Biochemist: Two sequences frame this discussion. The target is hemerythrin from Intrasporangium chromatireducens, possibly one domain of it, and the binder is a 69-residue minibinder.
Target: MVDTTRLAATLSSQHETIRRLLAGVRDTAGDERRLAFDAFSKFLAAHEGIEVEAMHTPVRDVLADPDVARSRIHEETTALLAMAHLEGMDVDGLDFVDAFDELSTSVTDHAAAEEGEELPAIAARLGQADVDRIQQALEAVPRLAELTPEGATTFAARVDAVRGTVAGA
Starting binder: MSKELMEEAKEEARELVVFQAKFEEVTEENFDDVVDFIYYLIEFFFGVKLTDDEKAQLRKAMYEEAKKL

Predicted complex (target, then binder):
């Protein structure tokens, strides 16, 4: 009835990009790792900012299973907090490697939960116009990841800048 | 926010204090900065704007949790 094929493909593509960027951080060191982490940070900020504003928050109120919505909120808040700390760490330090490994697992599991749990719930509870609206918002993620907003030098500031484009743009 | 949502926000704030401590000790010196960032996270992910009273309730819950650490 409601067609989520395009939305699923877009989410899957962005999650594949995130997995490649995670691997880029894991498989490098020193200055190369710092550059890889920055690329990951930019894409994650765009992806997270759009998902929260366009998908998670509006969808939360209509989902039948509050545990699904609550788990997504917790995963996203802890990811943002972890990123705020990781960006200031020595990328070659054991603390960075351990914390990044934990974040990588959490981000990967979160992506799988979105595709396996949240997408079916969206398909069951939302209409085509809402699905199309979410899809359209997500299409901006690659472009937003390439922007360098004035004064947005931290992960949280990048997320805020992305959120501003959804709310105001 | 609703009473039910406020209780959820308190529990998330407590969990975030514990999570923060995995990265950096929560101290008297940095507590206000930790709290301010957690206010931002709650506002963003719960889709709310916190009143001064709601902030005070969250801060109290976070302070009590931090003392256990």
């Amino acid at each position: 009835m409601v067609d989520t094929t395009r939305l699923a493909a877009t989410l899957s593509s962005q999650h594949e990009t995130i997995r490649r960027l995670l691997a880029g951080v894991r498989d490098t060191a020193g200055d190369e790792r710092r550059l890889a982490f920055d690329a990951f940070s930019k894409f994650l900020a765009a992806h997270e900012g759009i998902e929260v504003e366009a998908m998670h928050t509006p969808v939360r109120d209509v989902l039948a299973d509050p545990d699904v919505a609550r788990s997504r909120i917790h995963e996203e808040t802890t990811a943002l907090l972890a990123m705020a700390h990781l960006e200031g760490m020595d990328v070659d330090g054991l603390d960075f490697v351990d914390a990044f490994d934990e974040l990588s697992t959490s981000v990967t599991d979160h992506a799988a939960a979105e595709e396996g749990e949240e997408l079916p719930a969206i398909a069951a509870r939302l209409g085509q116009a809402d699905v199309d609206r979410i899809q359209q918002a997500l299409e901006a993620v690659p472009r937003l990841a390439e922007l360098t907003p004035e004064g947005a030098t931290t992960f949280a500031a990048r997320v805020d800048a992305v959120r501003g484009t959804v709310a105001g743009a | 926010m609703s009473k039910e949502l406020m209780e959820e926000a308190k529990e998330e704030a407590r969990e975030l204090v514990v999570f923060q401590a995995k990265f950096e000790e929560v101290t008297e010196e940095n507590f206000d900065d930790v709290v301010d960032f957690i206010y931002y996270l709650i506002e963003f992910f719960f889709g709310v704007k916190l009143t001064d009273d709601e902030k005070a309730q969250l801060r109290k819950a976070m302070y009590e949790e931090a003392k256990k650490l």
What does the site look like?

Structural biologist: Everything here, structures and outcomes alike, is computed; no assay stands behind it. The target's site is mostly helical. It has a greasy stretch, including L80, L81, A84, A156 and V159, bordered by polar and charged residues such as H74, H85, E102, D160 and R163. Binder helices 1 and 2 cover it. From helix 1, F19 and F23 pack on the target while E12, E15, Q20 and K22 make polar contacts. From helix 2 come F37, Y40, L41, F44 and F45.

Biochemist: Trial 1 combines E24Y, in the loop after helix 1, with L41S on helix 2. How does the pair fare?

Structural biologist: It is predicted to be strongly deleterious, so the starting design remains the working design. Y24 packs on the target's H85, which E24 hardly reaches. At the other position, L41 packs on L80, while S41 has only slight contact with T77 and L81. The likelier cause is the loss of a greasy side chain from a greasy patch, though the two swaps aren't separated.

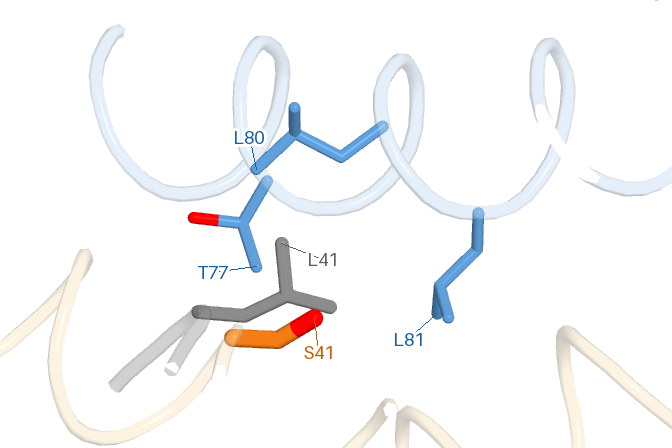
Close-up of L41S near the target's T77, L80 and L81, with the old side chain gray, the new one orange and the target's residues blue. Each close-up shows one of several predicted models, with close polar atoms joined by dashes; the text goes by what most predictions agree on, which may be fewer bonds.

Biochemist: Trial 2 changes two helix 2 residues, F37D and L41H. F37 starts out packed on the target's L80, L81 and A84, and L41 on L80. What follows?

Structural biologist: The pair is predicted to be strongly deleterious, and the working design is unchanged. The model can't place either new side chain reliably. An acidic group and a polar ring are poor replacements for hydrophobic ones here, which probably explains the result, but the blame can't be divided.

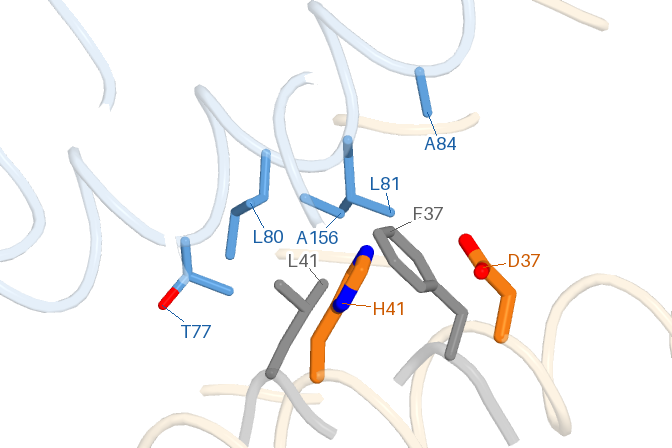
Close-up of F37D and L41H, with the target's T77, L80, L81, A84 and A156.

Biochemist: In trial 3, Q20N shortens a helix 1 side chain that hydrogen-bonds to the target's H85. Does the shorter amide serve?

Structural biologist: The swap is predicted to be beneficial, and N20 joins the working design. The hydrogen bond to H85 survives. Nearby, the binder's L16 gains packing on L81, while F23 loses its contact with M89. Perhaps the smaller amide simply fits better, but these mixed changes don't prove it.

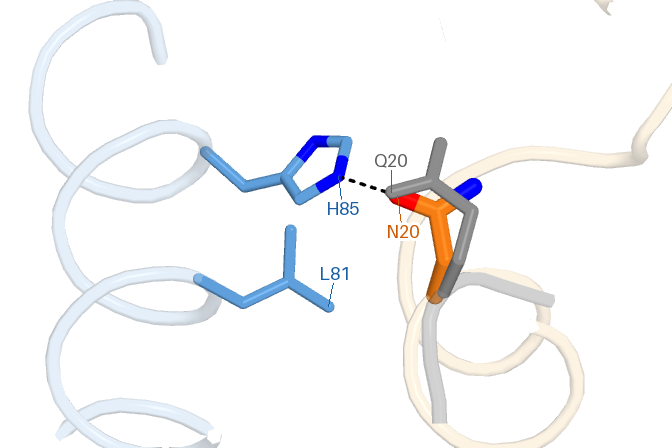
Close-up of Q20N beside the target's L81 and H85.

Biochemist: Trial 4 pairs L16V on helix 1 with Y40M on helix 2. L16 packs on the target's T77, T78 and L81; Y40 packs on A156 and D160 and hydrogen-bonds to D160. What happens?

Structural biologist: Together they are predicted to be strongly deleterious, and neither is kept. V16 retains only light contact with T77 and L81, and M40 only light contact with L80 and A156. Methionine can't replace the tyrosine's hydroxyl, so the bond to D160 goes. Lost bulk at 16 and lost polarity at 40 may both contribute.

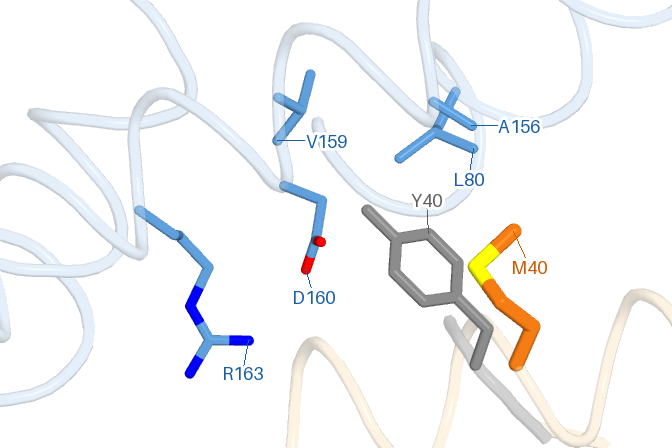
Close-up of Y40M near the target's L80, A156, V159, D160 and R163.

Biochemist: Trial 5 tries N20H together with G47R, the latter in the loop after helix 2, where glycine makes no steady contact with the target. What is the verdict?

Structural biologist: The pair is predicted to be deleterious, and the working design keeps N20 and G47. H20 still hydrogen-bonds to H85. R47 gains a salt bridge with the target's E53 and packs on T57, but it also lies near R163, another positive charge. That repulsion may offset the gain, though the contacts don't settle which swap costs more.

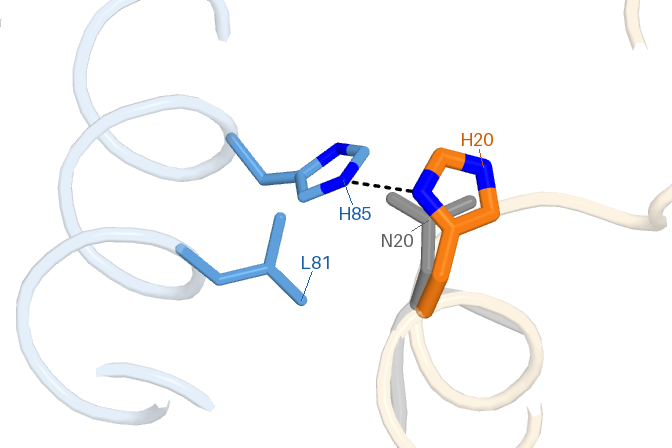
Close-up of N20H beside the target's L81 and H85.

Biochemist: Trial 6 returns to helix 2 with Y40L and F44Q. F44 packs on the target's V52, L80, V159 and R163. Can leucine and glutamine take over?

Structural biologist: The combination is predicted to be deleterious, so both aromatics stay. L40 makes no steady contact, losing the packing and the hydrogen bond to D160. Q44 contributes only a backbone hydrogen bond to R163, with none of the side-chain packing. Losing two aromatic contacts at once is a reasonable explanation, but it can't be pinned on one position.

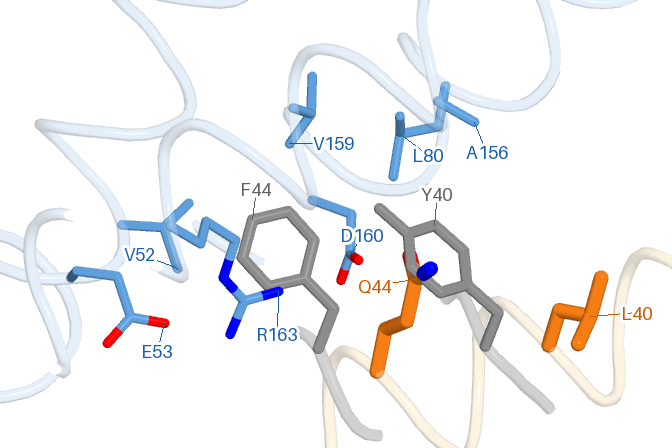
Close-up of Y40L and F44Q, with the target's V52, E53, L80, A156, V159, D160 and R163.

Biochemist: Trial 7 is a single swap on helix 3, Y63F, which removes a hydroxyl. Does it matter?

Structural biologist: It is predicted to be neutral, and the working design keeps Y63. Neither side chain has a steady contact with the target, so there is little at the interface for the hydroxyl to affect.

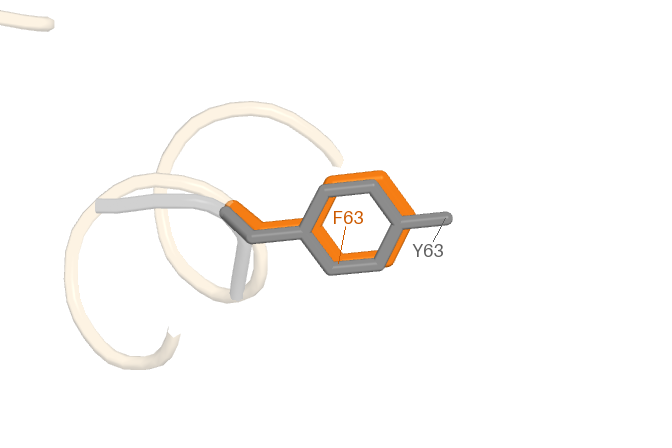
Close-up of Y63F, with no target residue close enough to be drawn.

Biochemist: Trial 8 makes two charge changes: E24K in the loop, where E24 now packs on the target's H85, and F44R on helix 2. How do they score?

Structural biologist: As a pair they are predicted to be neutral, and neither is carried forward. K24 has little contact with H85. R44 gives up the packing on V52, L80 and V159 but forms a salt bridge with D160, while sitting near the like-charged R163. The new attraction may roughly repay the lost packing.

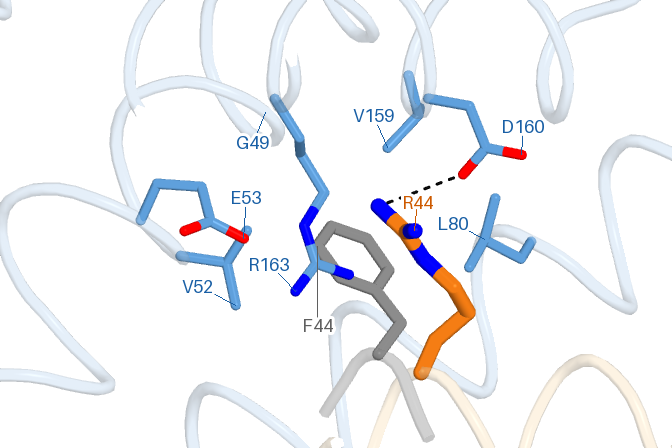
Close-up of F44R among the target's G49, V52, E53, L80, V159, D160 and R163.

Biochemist: Trial 9 joins F23V on helix 1 to F44Y on helix 2. F23 packs on the target's A82, H85 and A99. What do the predictions say?

Structural biologist: This pair is predicted to be strongly deleterious, leaving the working design as it was. V23 holds on to H85 but loses A82 and A99. Y44, by contrast, keeps its packing and adds a hydrogen bond to E76. The contacts therefore point toward the smaller side chain at 23, but F44Y isn't cleared by this trial.

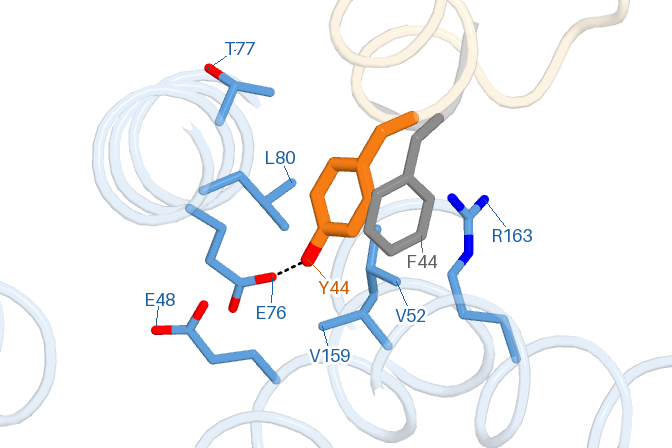
Close-up of F44Y with the target's E48, V52, E76, T77, L80, V159 and R163.

Biochemist: Trial 10 revisits the loop with G47H and adds A56E on helix 3. Neither original residue has a steady contact with the target. Where does this lead?

Structural biologist: The pair is predicted to be beneficial, and both swaps enter the working design. H47 hydrogen-bonds to the target's E53 and packs on T57, whereas E56 stays out of contact. A polar ring suits an acidic neighbor, so H47 plausibly helps, but A56E may also contribute in a way the contacts don't show.

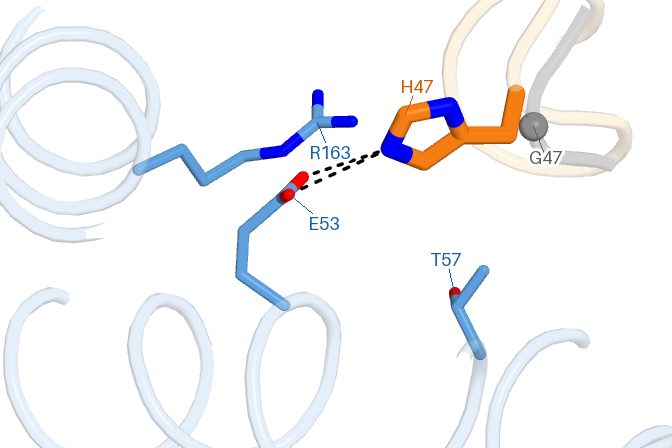
Close-up of G47H beside the target's E53, T57 and R163.

Biochemist: Trial 11 tests E8Y alone. In the working design, this helix 1 glutamate forms a salt bridge with the target's R70. Can an aromatic replace it?

Structural biologist: The swap is predicted to be deleterious, and E8 stays. Y8 packs on R70 and I73 and hydrogen-bonds to R70's backbone, so contact isn't lacking. What disappears is the opposite charge facing the arginine, the likeliest reason for the decline.

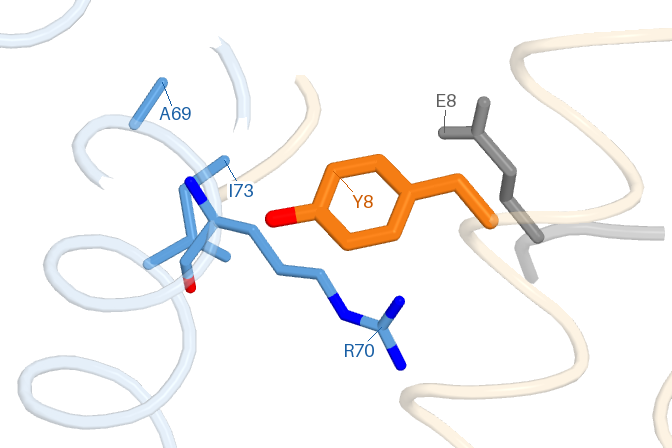
Close-up of E8Y near the target's A69, R70 and I73.

Biochemist: Trial 12 combines L41R with F44Y, both on helix 2. L41 now packs on the target's T77, L80 and L81. What is the result?

Structural biologist: It is predicted to be strongly deleterious, and the working design doesn't change. Neither new side chain has a reliable modelled position. A positive charge is a poor match for the leucines beneath position 41, a probable cause, but F44Y is again part of a pair and can't be judged alone.

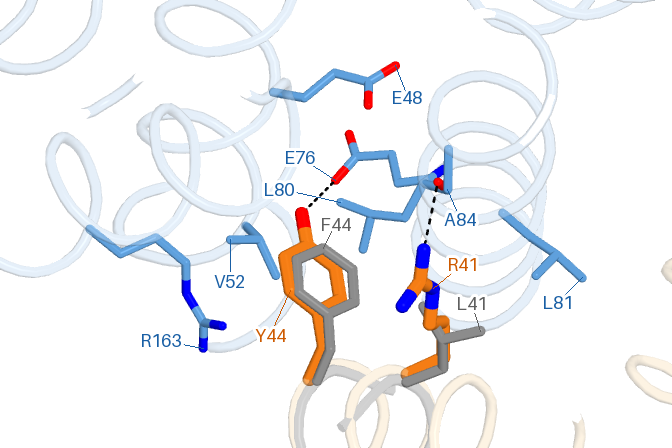
Close-up of L41R and F44Y, with the target's E48, V52, E76, L80, L81, A84 and R163.

Biochemist: Trial 13 moves away from direct contacts, with L5E on helix 1 and M62L on helix 3. Does anything change?

Structural biologist: Yes: the pair is predicted to be beneficial, and both swaps are kept. Neither position touches the target steadily before or after. F37 gains packing on L80, but that doesn't explain how these distant swaps help, or which one matters.

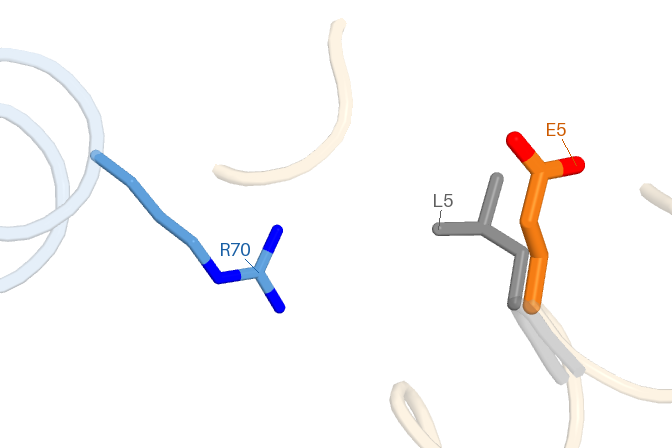
Close-up of L5E, with the target's R70.

Biochemist: Trial 14 puts L41Q in by itself. How does a neutral, polar side chain do there?

Structural biologist: It is predicted to be deleterious, so L41 remains. Q41 packs on the target's T77 and hydrogen-bonds to its backbone, but loses L80 and L81. With no partner swap to confuse matters, the result suggests that one hydrogen bond doesn't make up for lost hydrophobic packing.

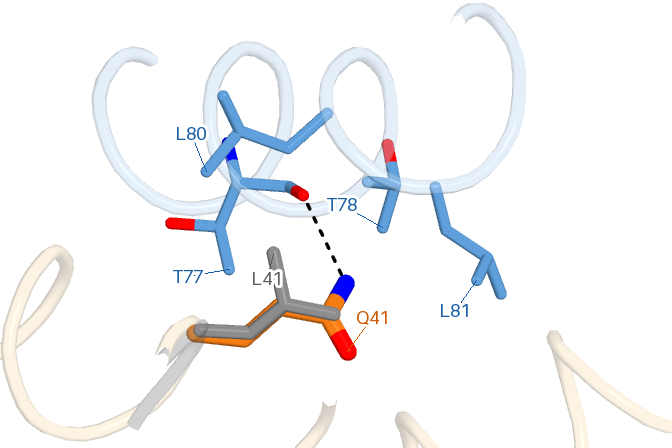
Close-up of L41Q by the target's T77, T78, L80 and L81.

Biochemist: Trial 15 changes two helix 1 glutamates, E12F and E15D. E12 hydrogen-bonds to the target's H74, and E15 only grazes it. What comes of that?

Structural biologist: The pair is predicted to be neutral, and both glutamates stay in the working design. F12 trades the hydrogen bond for packing on H74 and T77, while the shorter D15 has no steady contact. At 12, packing may stand in for polarity, but a small effect from E15D could be hidden.

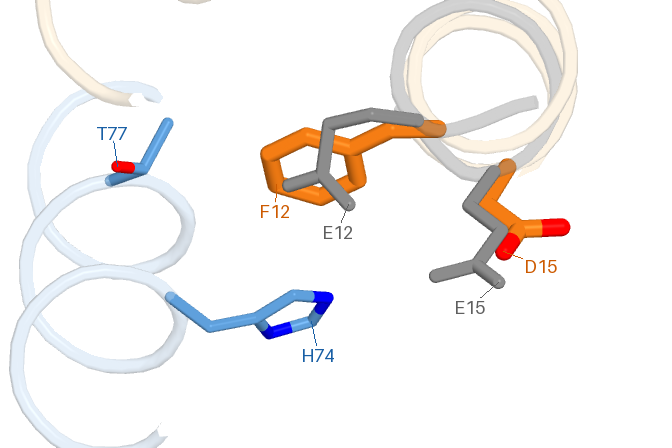
Close-up of E12F and E15D near the target's H74 and T77.

Biochemist: Trial 16 repeats L41Q and adds Y40F, which removes only the tyrosine's hydroxyl. What does the addition do?

Structural biologist: The pair is predicted to be strongly deleterious, and the working design stands. F40 still packs on the target's L80, A156 and D160, but the hydrogen bonds to D160 and to A156's backbone are gone. L41Q alone, tried on the same design, is predicted to be less harmful, so the hydroxyl at 40 appears to matter.

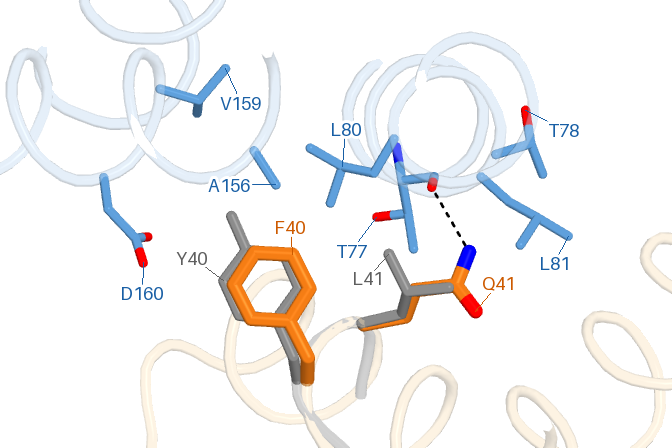
Close-up of Y40F and L41Q, with the target's T77, T78, L80, L81, A156, V159 and D160.

Biochemist: Trial 17 pairs E8I on helix 1 with F44D on helix 2. How do these two fare?

Structural biologist: They are predicted to be strongly deleterious, and neither is adopted. I8 loses the salt bridge with the target's R70. D44 gains one with R163 but sits near the like-charged D160 and loses the aromatic packing. Both losses are plausible causes, and the trial doesn't separate them.

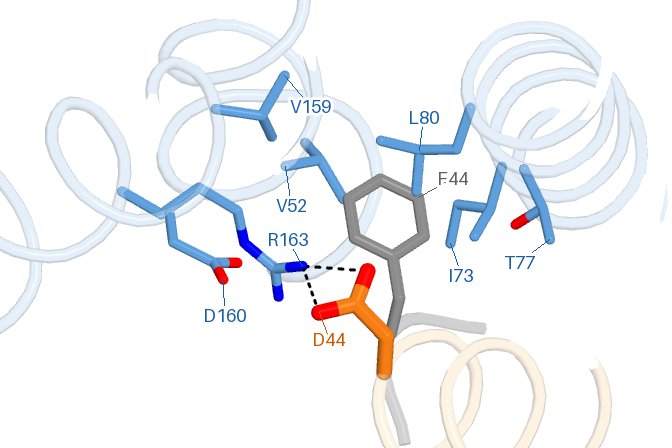
Close-up of F44D among the target's V52, I73, T77, L80, V159, D160 and R163.

Biochemist: Which design stands as the overall best?

Structural biologist: The one reached at trial 13, carrying Q20N, G47H, A56E, L5E and M62L. Its predicted gain over the start is large, and its interface is modelled with confidence.
Final binder: MSKEEMEEAKEEARELVVFNAKFEEVTEENFDDVVDFIYYLIEFFFHVKLTDDEKEQLRKALYEEAKKL

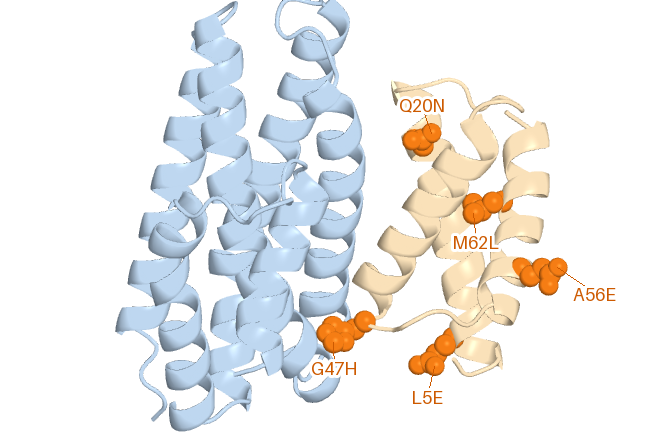
The whole final complex, with the target pale blue, the binder pale orange and the side chains that differ from the start shown as orange spheres.

Biochemist: So what does this target want from a binder?

Structural biologist: The predictions favor a greasy center with well-placed polar groups around it. Position 41 is the clearest case: leucine suits the target's T77, L80 and L81, and serine, histidine, arginine and glutamine all appear in losing trials, glutamine once alone. Position 40 favors tyrosine, which packs and hydrogen-bonds to D160. Large hydrophobics at 16, 23 and 37 also look worth keeping, though each was tested only alongside another swap.

Around that center, an acidic residue at 8 suits R70, asparagine at 20 suits H85, and histidine at 47 probably suits E53. Position 44 is less certain: phenylalanine remains the choice, yet arginine came out neutral in a pair, and tyrosine was never tested alone. Avoid trading the central packing for a lone polar contact, and be wary of placing like charges together near R163 or D160. Finally, swaps at 5, 56 and 62 came along with predicted gains without touching the target, so contacts alone don't tell the whole story.